Scientist: What surface does the binder cover on this target, the phage tail tube protein GTA-gp10 from Roseobacteraceae? Here are the sequences.

Target: MSARRGAIPFEVDGTTFQMRFSVNAMLAYEDKFGENFVGALREMEDKDVPDFKRLRGLFWAGVGPDQISVEEAGELISDVGFSGAVALITQAAQAAFPEAVADKADDQGNAAAGGKPREKAKAST

Starting minibinder: SRAEELLREMMRAAEAIIREAGEGSPPSIYFRRKLEKIRESNPSPLEGILSLQGAFARALRLFPGLSESLRDEIRSLSRRADEQLDRES

The two are predicted to dock like this:
């Protein structure tokens, strides 16, 4: 078993699967269902009652559109539960789009000094 | 409800596969375990429908010895499952 960067492992009946949103997964989702991948993720997270076909499609794309059918993805969802499926998709999306963590780093240097702005951009050195 | 009725029909089709394939065969073992899991967990109709729709897709791929009558039935049930998901979405 090898884990790829950004893959979230899960197990069903002794078999290990990986949830990962590569560019190919996103394109497969959009080609199959004709809707925007990022929009589908937002809709899934915004609703109290899941859109079942959207949840299944996202799960299918994340597990691997070449590994299982859309219907088999539904079977896996019933095994991990709807809450488990949402959690796996959310973790995989966060791994694919880790934007919020990177920006919180280290603005503190400027607060301490206050005086020396760094050369912006393109001051030739 | 329509979802409950469809789930019952799908479970009857799974039982037909068990009978046709015979005790101890891979299809019989697979669907017995599926039906036990559904009965023990008492899932929502949609969860049960999703579980059996996936099992039928796997059966069509993995168990070529199923009769054409059963194959046609589970294909029809799979299409009805998608229609039911559309009603719920």
């Amino acid at each position: 078993m090898s884990a790829r960067r950004g893959a979230i492992p899960f197990e069903v009946d002794g078999t290990t699967f990986q949830m990962r949103f590569s560019v190919n997964a996103m394109l497969a989702y959009e080609d199959k269902f004709g809707e925007n991948f990022v929009g589908a993720l937002r809709e899934m997270e915004d609703k109290d009652v899941p859109d079942f076909k959207r949840l299944r499609g996202l799960f299918w794309a994340g597990v691997g559109p070449d590994q299982i059918s859309v219907e088999e993805a539904g079977e896996l969802i019933s095994d991990v539960g709807f809450s488990g499926a949402v959690a796996l998709i959310t973790q995989a999306a966060q791994a694919a789009f880790p934007e919020a963590v990177a920006d919180k780093a280290d603005d503190q240097g400027n607060a301490a000094a206050g005086g020396k702005p760094r050369e912006k951009a393109k001051a030739s050195t | 409800s329509r979802a409950e009725e469809l789930l019952r029909e799908m479970m009857r089709a799974a039982e037909a596969i068990i009978r046709e394939a015979g005790e101890g065969s891979p299809p019989s073992i697979y669907f017995r375990r599926k039906l036990e899991k559904i009965r023990e967990s008492n899932p929502s109709p949609l969860e049960g429908i999703l579980s059996l729709q996936g099992a039928f897709a796997r059966a069509l791929r993995l168990f070529p010895g199923l009769s054409e009558s059963l194959r046609d039935e589970i294909r029809s049930l799979s299409r009805r499952a998608d229609e039911q998901l559309d009603r719920e979405s």

Colleague: A mostly helical patch. The target presents an acidic stretch of Glu71, Glu72, Glu75 and Asp79, the basic Lys53 and Arg56, and the aromatic Phe52 and Phe82. The binder meets it with helices 2, 3 and 4. All structures and changes in binding here are computed, not measured. Each round compares one swap with the template, the best design so far.

Scientist: Would the Q53N variant be predicted to bind less well than the starting design?

Colleague: Yes, far less well. The binder's Gln53, on helix 3, hydrogen-bonds to the target's Arg56 and rests against Glu71. Asn is the same amide on a shorter stem, but the variant has no reliable placement on the target, so the cause is unclear.

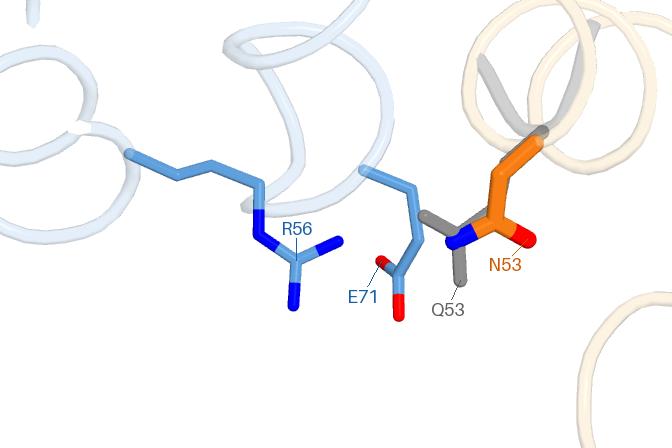
Q53N near the target's Arg56 and Glu71, with the old side chain gray, the new one orange and target residues blue. Dashes in these pictures mark polar contacts in a single prediction; the discussion ignores those that don't recur across predictions.

Scientist: In the model, does R58K tighten or loosen the complex?

Colleague: It tightens it, and Lys58 enters the template. Like the arginine before it, this helix 3 lysine lies against the target's Glu72 and forms a salt bridge with Glu75. The binder's Ser89 also settles against the target's Asp51, but such similar contacts hardly explain the gain.

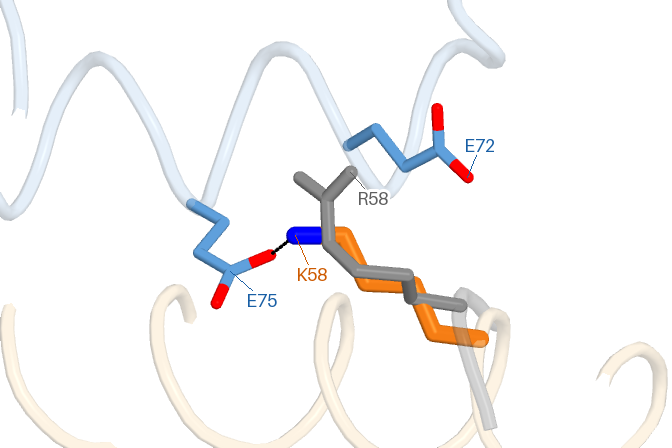
R58K with the target's Glu72 and Glu75.

Scientist: Does A55Y improve predicted recognition of the target?

Colleague: Yes, and it is carried forward. Ala55 on helix 3 only grazes the target's Glu75, whereas tyrosine lies against Glu75 and Ser78 and hydrogen-bonds to Ser78. The binder's Tyr30 and Lys34 also gain contact with Glu75, though Leu46 leaves the target's Phe82. The ring probably fills unused space while offering a polar tip.

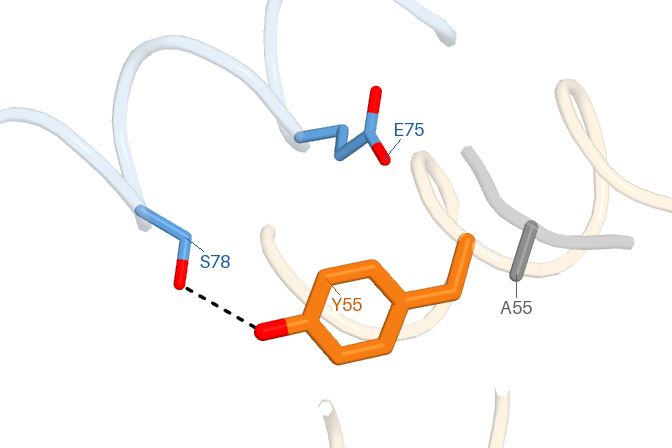
A55Y with the target's Glu75 and Ser78.

Scientist: Would E47K be expected to weaken binding?

Colleague: No, it does about as well, so Glu47 stays. Either side chain at this helix 3 position leans on the target's Phe52 and Phe82. Since reversing the charge matters so little, the contact likely comes from the hydrocarbon stem they share.

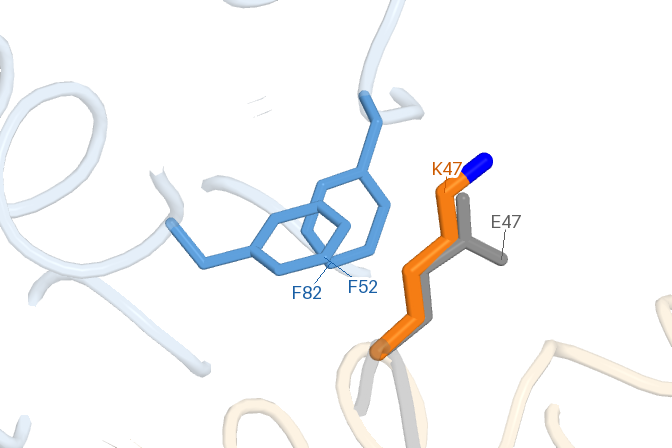
E47K with the target's Phe52 and Phe82.

Scientist: Does L85Q make the modelled complex tighter or looser?

Colleague: Much looser. Leu85 on helix 4 sits against the target's Lys53, and glutamine trades that for a hydrogen bond to Arg56. The binder's Lys34 gains a salt bridge to the target's Asp13, while Tyr30 loses its close fit on Glu75. New polar bonds apparently don't replace leucine's nonpolar fit.

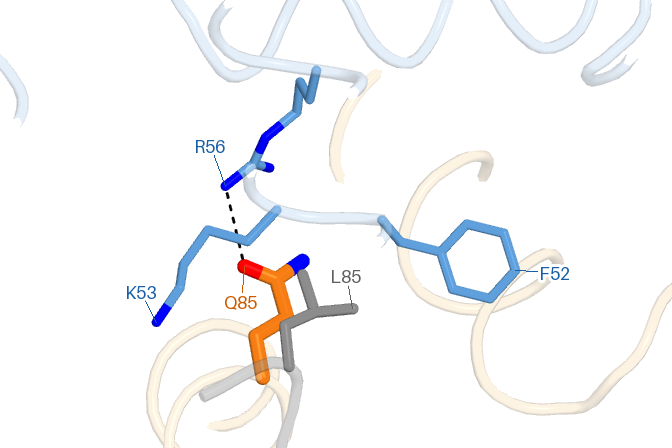
L85Q with the target's Phe52, Lys53 and Arg56.

Scientist: Is the target recognized better with D86F, according to the predictions?

Colleague: No, far worse. Asp86 on helix 4 touches the target's Lys53 and pairs with its charge. Phenylalanine keeps only the touch, and the binder's Leu85 comes off that lysine too. Lys34 and Tyr30 shift as in the previous round. The lost salt bridge is the likeliest cause.

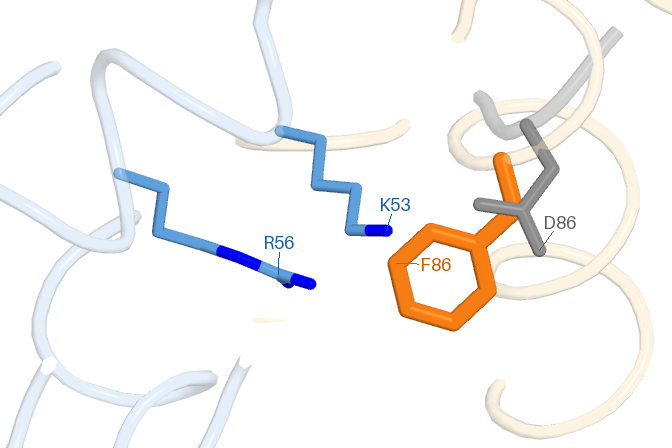
D86F with the target's Lys53 and Arg56.

Scientist: Would R61V be predicted to bind less well than the template?

Colleague: Yes, by a wide margin. Arg61 on helix 3 forms a salt bridge with the target's Glu72, which a short, uncharged valine cannot do. That is a plausible cause, though the model finds no dependable arrangement for this complex.

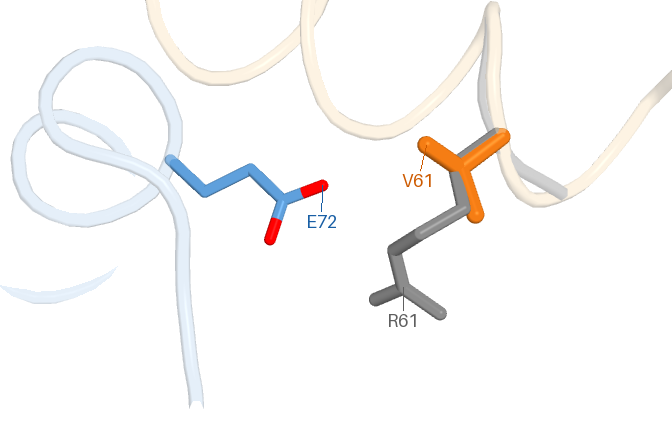
R61V, laid onto the earlier design's pose, with the target's Glu72.

Scientist: Which way does K34A move the computed complex?

Colleague: It loosens it. Lys34 on helix 2 lies along the target's Glu75 and forms salt bridges with Glu75 and Asp79, while alanine makes no lasting contact. The binder's Tyr55 gains a hydrogen bond to Asp79, but Tyr30 fits less closely on Glu75. This acidic patch seems to want a positive partner.

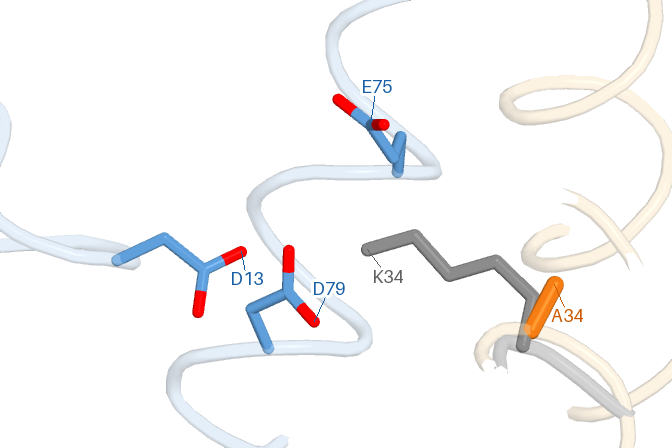
K34A with the target's Asp13, Glu75 and Asp79.

Scientist: Does a larger residue there, K34Y, improve predicted recognition?

Colleague: No, it worsens greatly. Tyrosine gives up the lysine's contacts for a hydrogen bond to the target's Asp13. The binder's Tyr30 also loses its hold on Glu75, and Tyr55 no longer lies against Ser78. Besides lacking charge, the ring may disturb its neighbours.

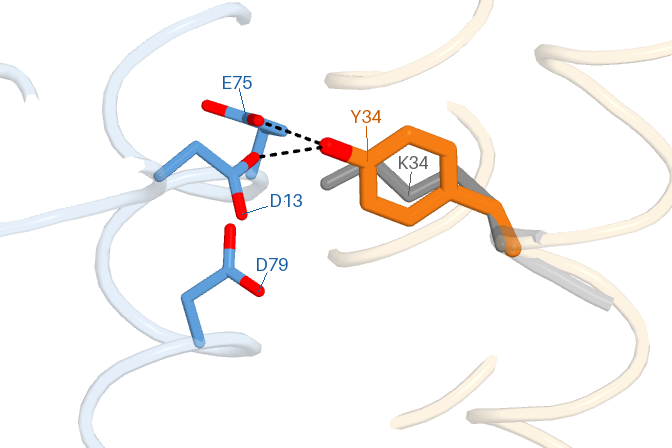
K34Y with the target's Asp13, Glu75 and Asp79.

Scientist: Should we expect A57W to bind less well than the template?

Colleague: Yes, far less well. Ala57 on helix 3 sits directly against the target's Glu71. There may be no room for tryptophan, but the model cannot place this variant with confidence, so crowding is only an inference.

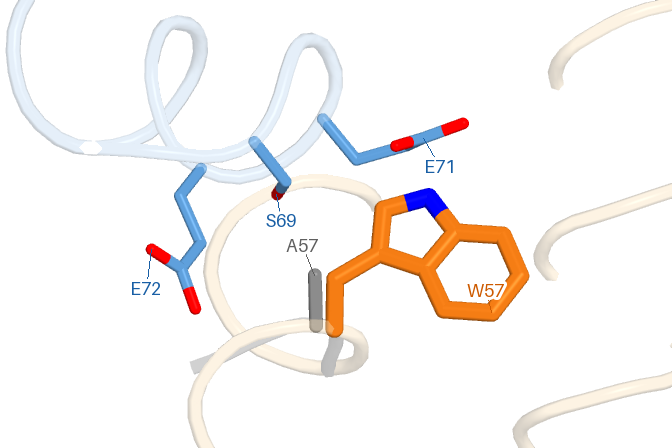
A57W, laid onto the earlier design's pose, with the target's Ser69, Glu71 and Glu72.

Scientist: Does K34N tighten or loosen the modelled complex?

Colleague: It loosens it. Asparagine only brushes the target's Glu75, the lysine's salt bridges are gone, and the binder's Tyr55 eases off Ser78. Polarity without reach or charge appears insufficient.

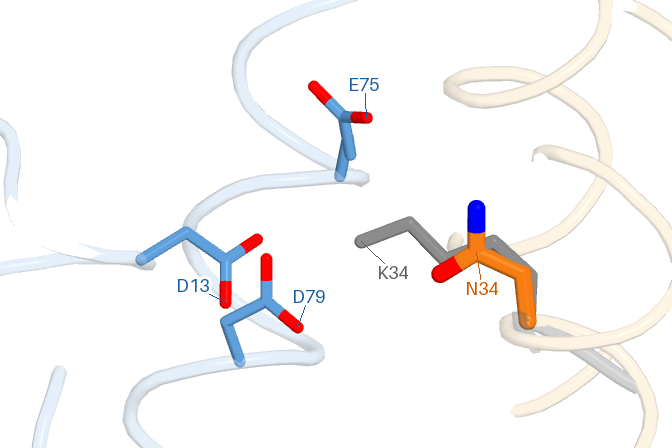
K34N with the target's Asp13, Glu75 and Asp79.

Scientist: And does K34E give better predicted recognition?

Colleague: No, recognition worsens. Glutamate replaces the salt bridges with a negative charge near the target's Asp13, Glu75 and Asp79, and the binder's Tyr55 again loses its fit on Ser78. Repulsion may contribute, but alanine and asparagine fare similarly, so losing the positive charge could be the main cost.

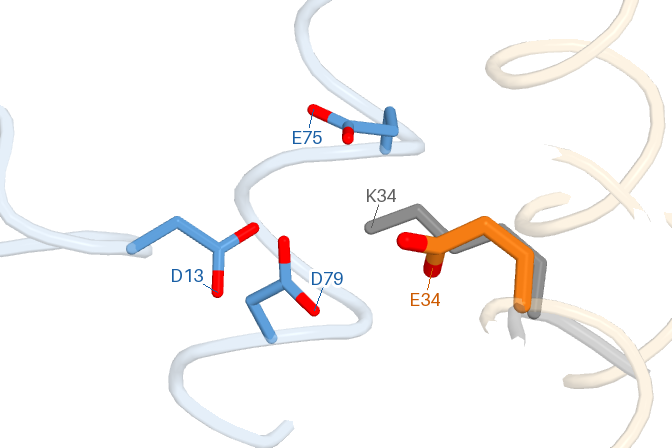
K34E with the target's Asp13, Glu75 and Asp79.

Scientist: Would Q53D be predicted to bind less well than the template?

Colleague: No, about as well, and Gln53 stays. Aspartate turns the hydrogen bond with the target's Arg56 into a salt bridge and still touches Glu71. The binder's Leu50 gains contact with the target's Ile77, and Ala57 with Glu72, while Tyr30 eases off Glu75. Aspartate is as short as asparagine, so its charge may offset the lost reach, although Q53N is made on an earlier template.

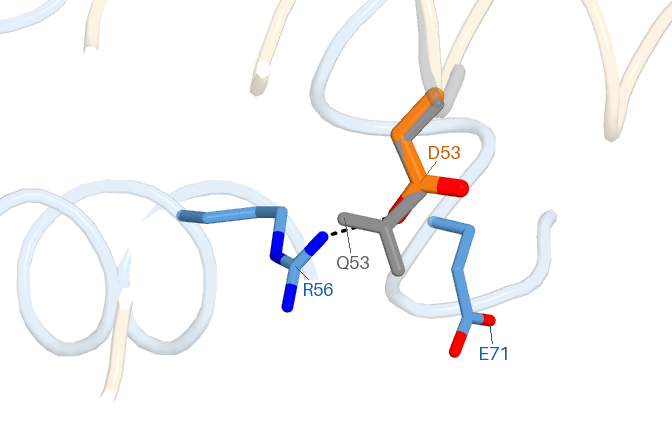
Q53D with the target's Arg56 and Glu71.

Scientist: What does L50I do to the complex in the model?

Colleague: It tightens it, and Ile50 joins the template. Leu50 on helix 3 touches the target's Phe52, Arg56, Gly74 and Phe82, and isoleucine keeps all but Arg56. Its branching may suit this largely nonpolar spot better, but the contacts alone don't explain the gain.

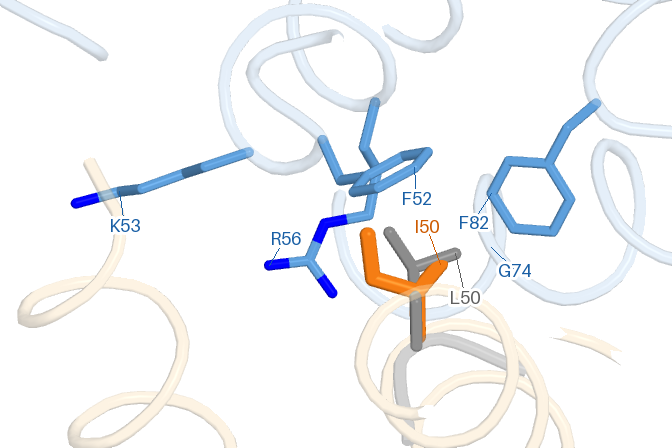
L50I with the target's Phe52, Lys53, Arg56, Gly74 and Phe82.

Scientist: Does L46V improve computed recognition?

Colleague: No, it is essentially unaffected, so Leu46 stays. Both residues at this helix 3 position rest on the target's Phe52, suggesting that a smaller hydrophobic group suffices. The binder's Tyr30 eases off Glu75 and Ser89 loses its hydrogen bond to Asp51, at no evident cost.

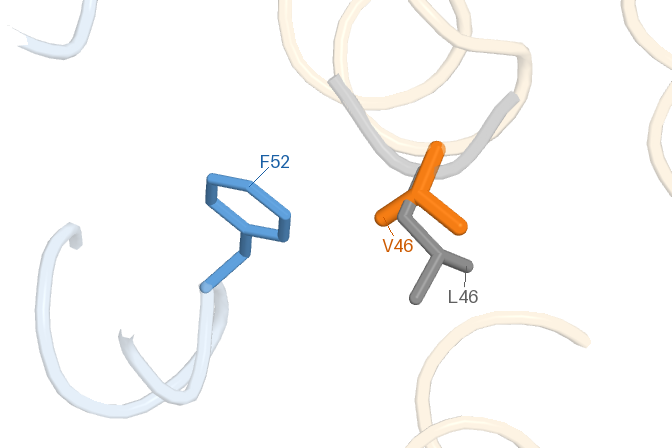
L46V with the target's Phe52.

Scientist: Would the S51K variant be expected to bind less well?

Colleague: Yes, much less well. Ser51 on helix 3 hydrogen-bonds to the target's Ser78. Lysine keeps that bond, presses against Ser78 and adds a salt bridge to Asp79, and the binder's Asp82 pairs with the target's Arg56. But the binder's Lys34 loses its own bridge to Asp79, and both it and Tyr30 fit less closely on Glu75. The new lysine may be competing with a better-placed one.

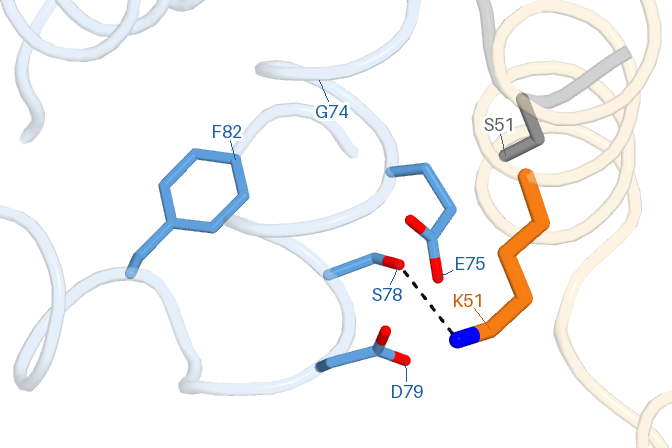
S51K with the target's Gly74, Glu75, Ser78, Asp79 and Phe82.

Scientist: Is the modelled complex tighter or looser with L85Y?

Colleague: Looser. In this template the binder's Leu85 only skims the target's Lys53 and Arg56. Tyrosine lies more fully against Lys53, but the binder's Ile50 loses Gly74 and Ser89 loses its hydrogen bond to Asp51. Taken with glutamine, this suggests leucine helps seat the binder despite its light contact.

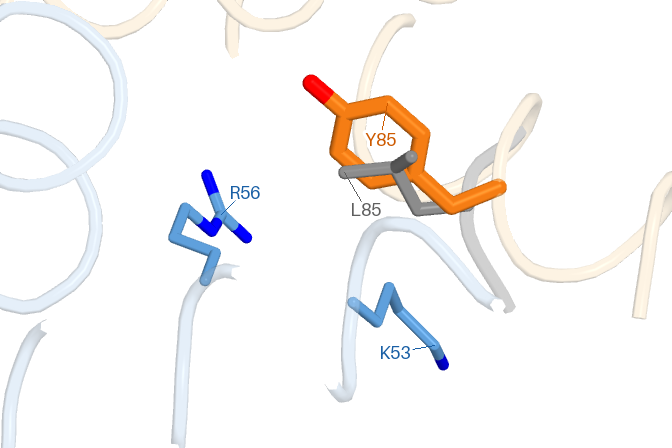
L85Y with the target's Lys53 and Arg56.

Scientist: Does S51V bring better predicted recognition?

Colleague: No, it is about the same, and Ser51 stays. Valine exchanges the hydrogen bond for nonpolar contact with the target's Ser78 and Phe82. Meanwhile the binder's Ile50 comes off Gly74 and Phe82, and Tyr55 eases off Ser78. Gains and losses seem to cancel, and small size may matter more here than the hydroxyl.

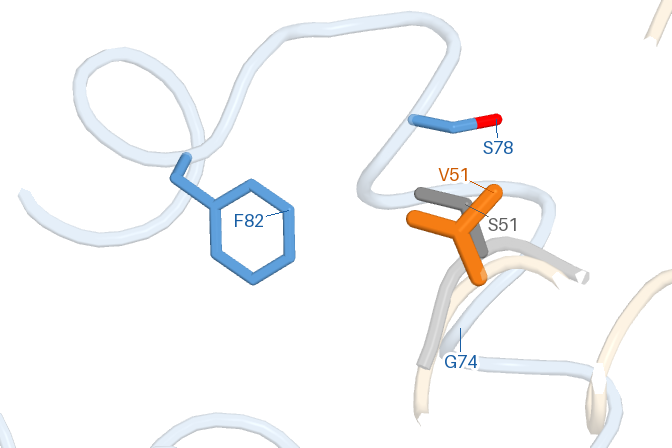
S51V with the target's Gly74, Ser78 and Phe82.

Scientist: Would K34R be predicted to bind less well than the template?

Colleague: No, about as well, so Lys34 stays. The lysine now pairs with the target's Asp13, Glu75 and Asp79. Arginine keeps the bridges to Asp13 and Glu75, though not the one to Asp79 or the close fit on Glu75. It is the only replacement tried here that holds level, and the only positive one, which points to charge.

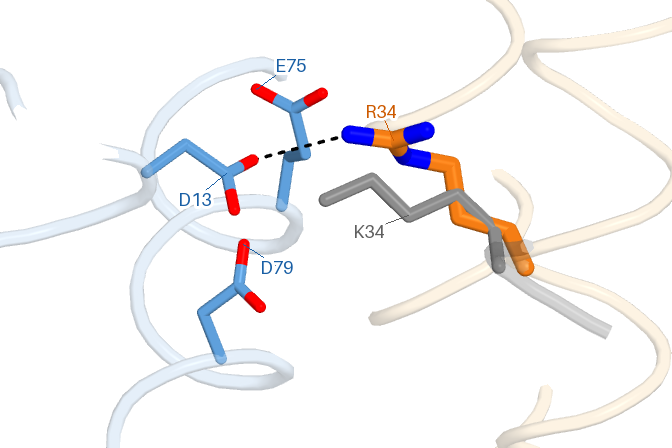
K34R with the target's Asp13, Glu75 and Asp79.

Scientist: That completes the rounds. Which design comes out best?

Colleague: The one carrying R58K+A55Y+L50I, all on helix 3. It is predicted to bind far better than the start, with a confidently modelled interface.

Its sequence: SRAEELLREMMRAAEAIIREAGEGSPPSIYFRRKLEKIRESNPSPLEGIISLQGYFAKALRLFPGLSESLRDEIRSLSRRADEQLDRES

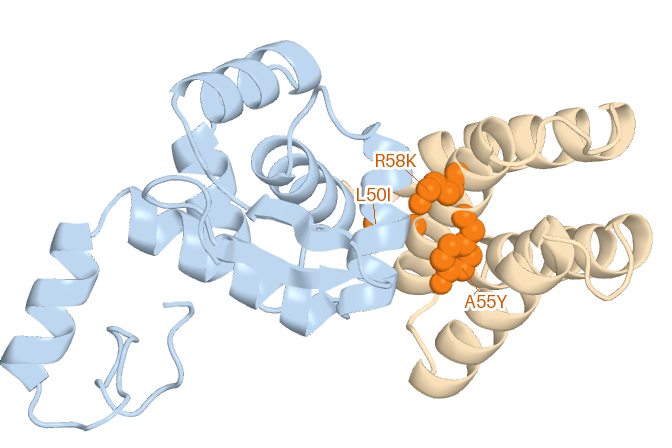
The whole final complex, with the target pale blue, the binder pale orange and the side chains that differ from the start as orange spheres.

Scientist: So what does this target want from a binder?

Colleague: The predictions favor long, positive side chains facing its acids: Lys or Arg at binder position 34, Lys58 against Glu75, and Arg61 against Glu72. Opposite the target's basic residues, they favor Asp86 for Lys53 and Gln or Asp at 53 for Arg56. They also prefer Ile50 against the target's Phe52 and Phe82, Tyr55 across Glu75 and Ser78, and leucine at 85. Binder positions 51 and 57 seem best kept small, while 46 accepts Leu or Val and 47 either charge.

They argue against removing the charge at binder positions 34, 61 or 86, putting Asn at 53, adding bulk at 57, or using Gln or Tyr at 85. Lysine at 51 fares badly too, so even on this acidic surface a new salt bridge is a poor trade when it unsettles the contacts already there.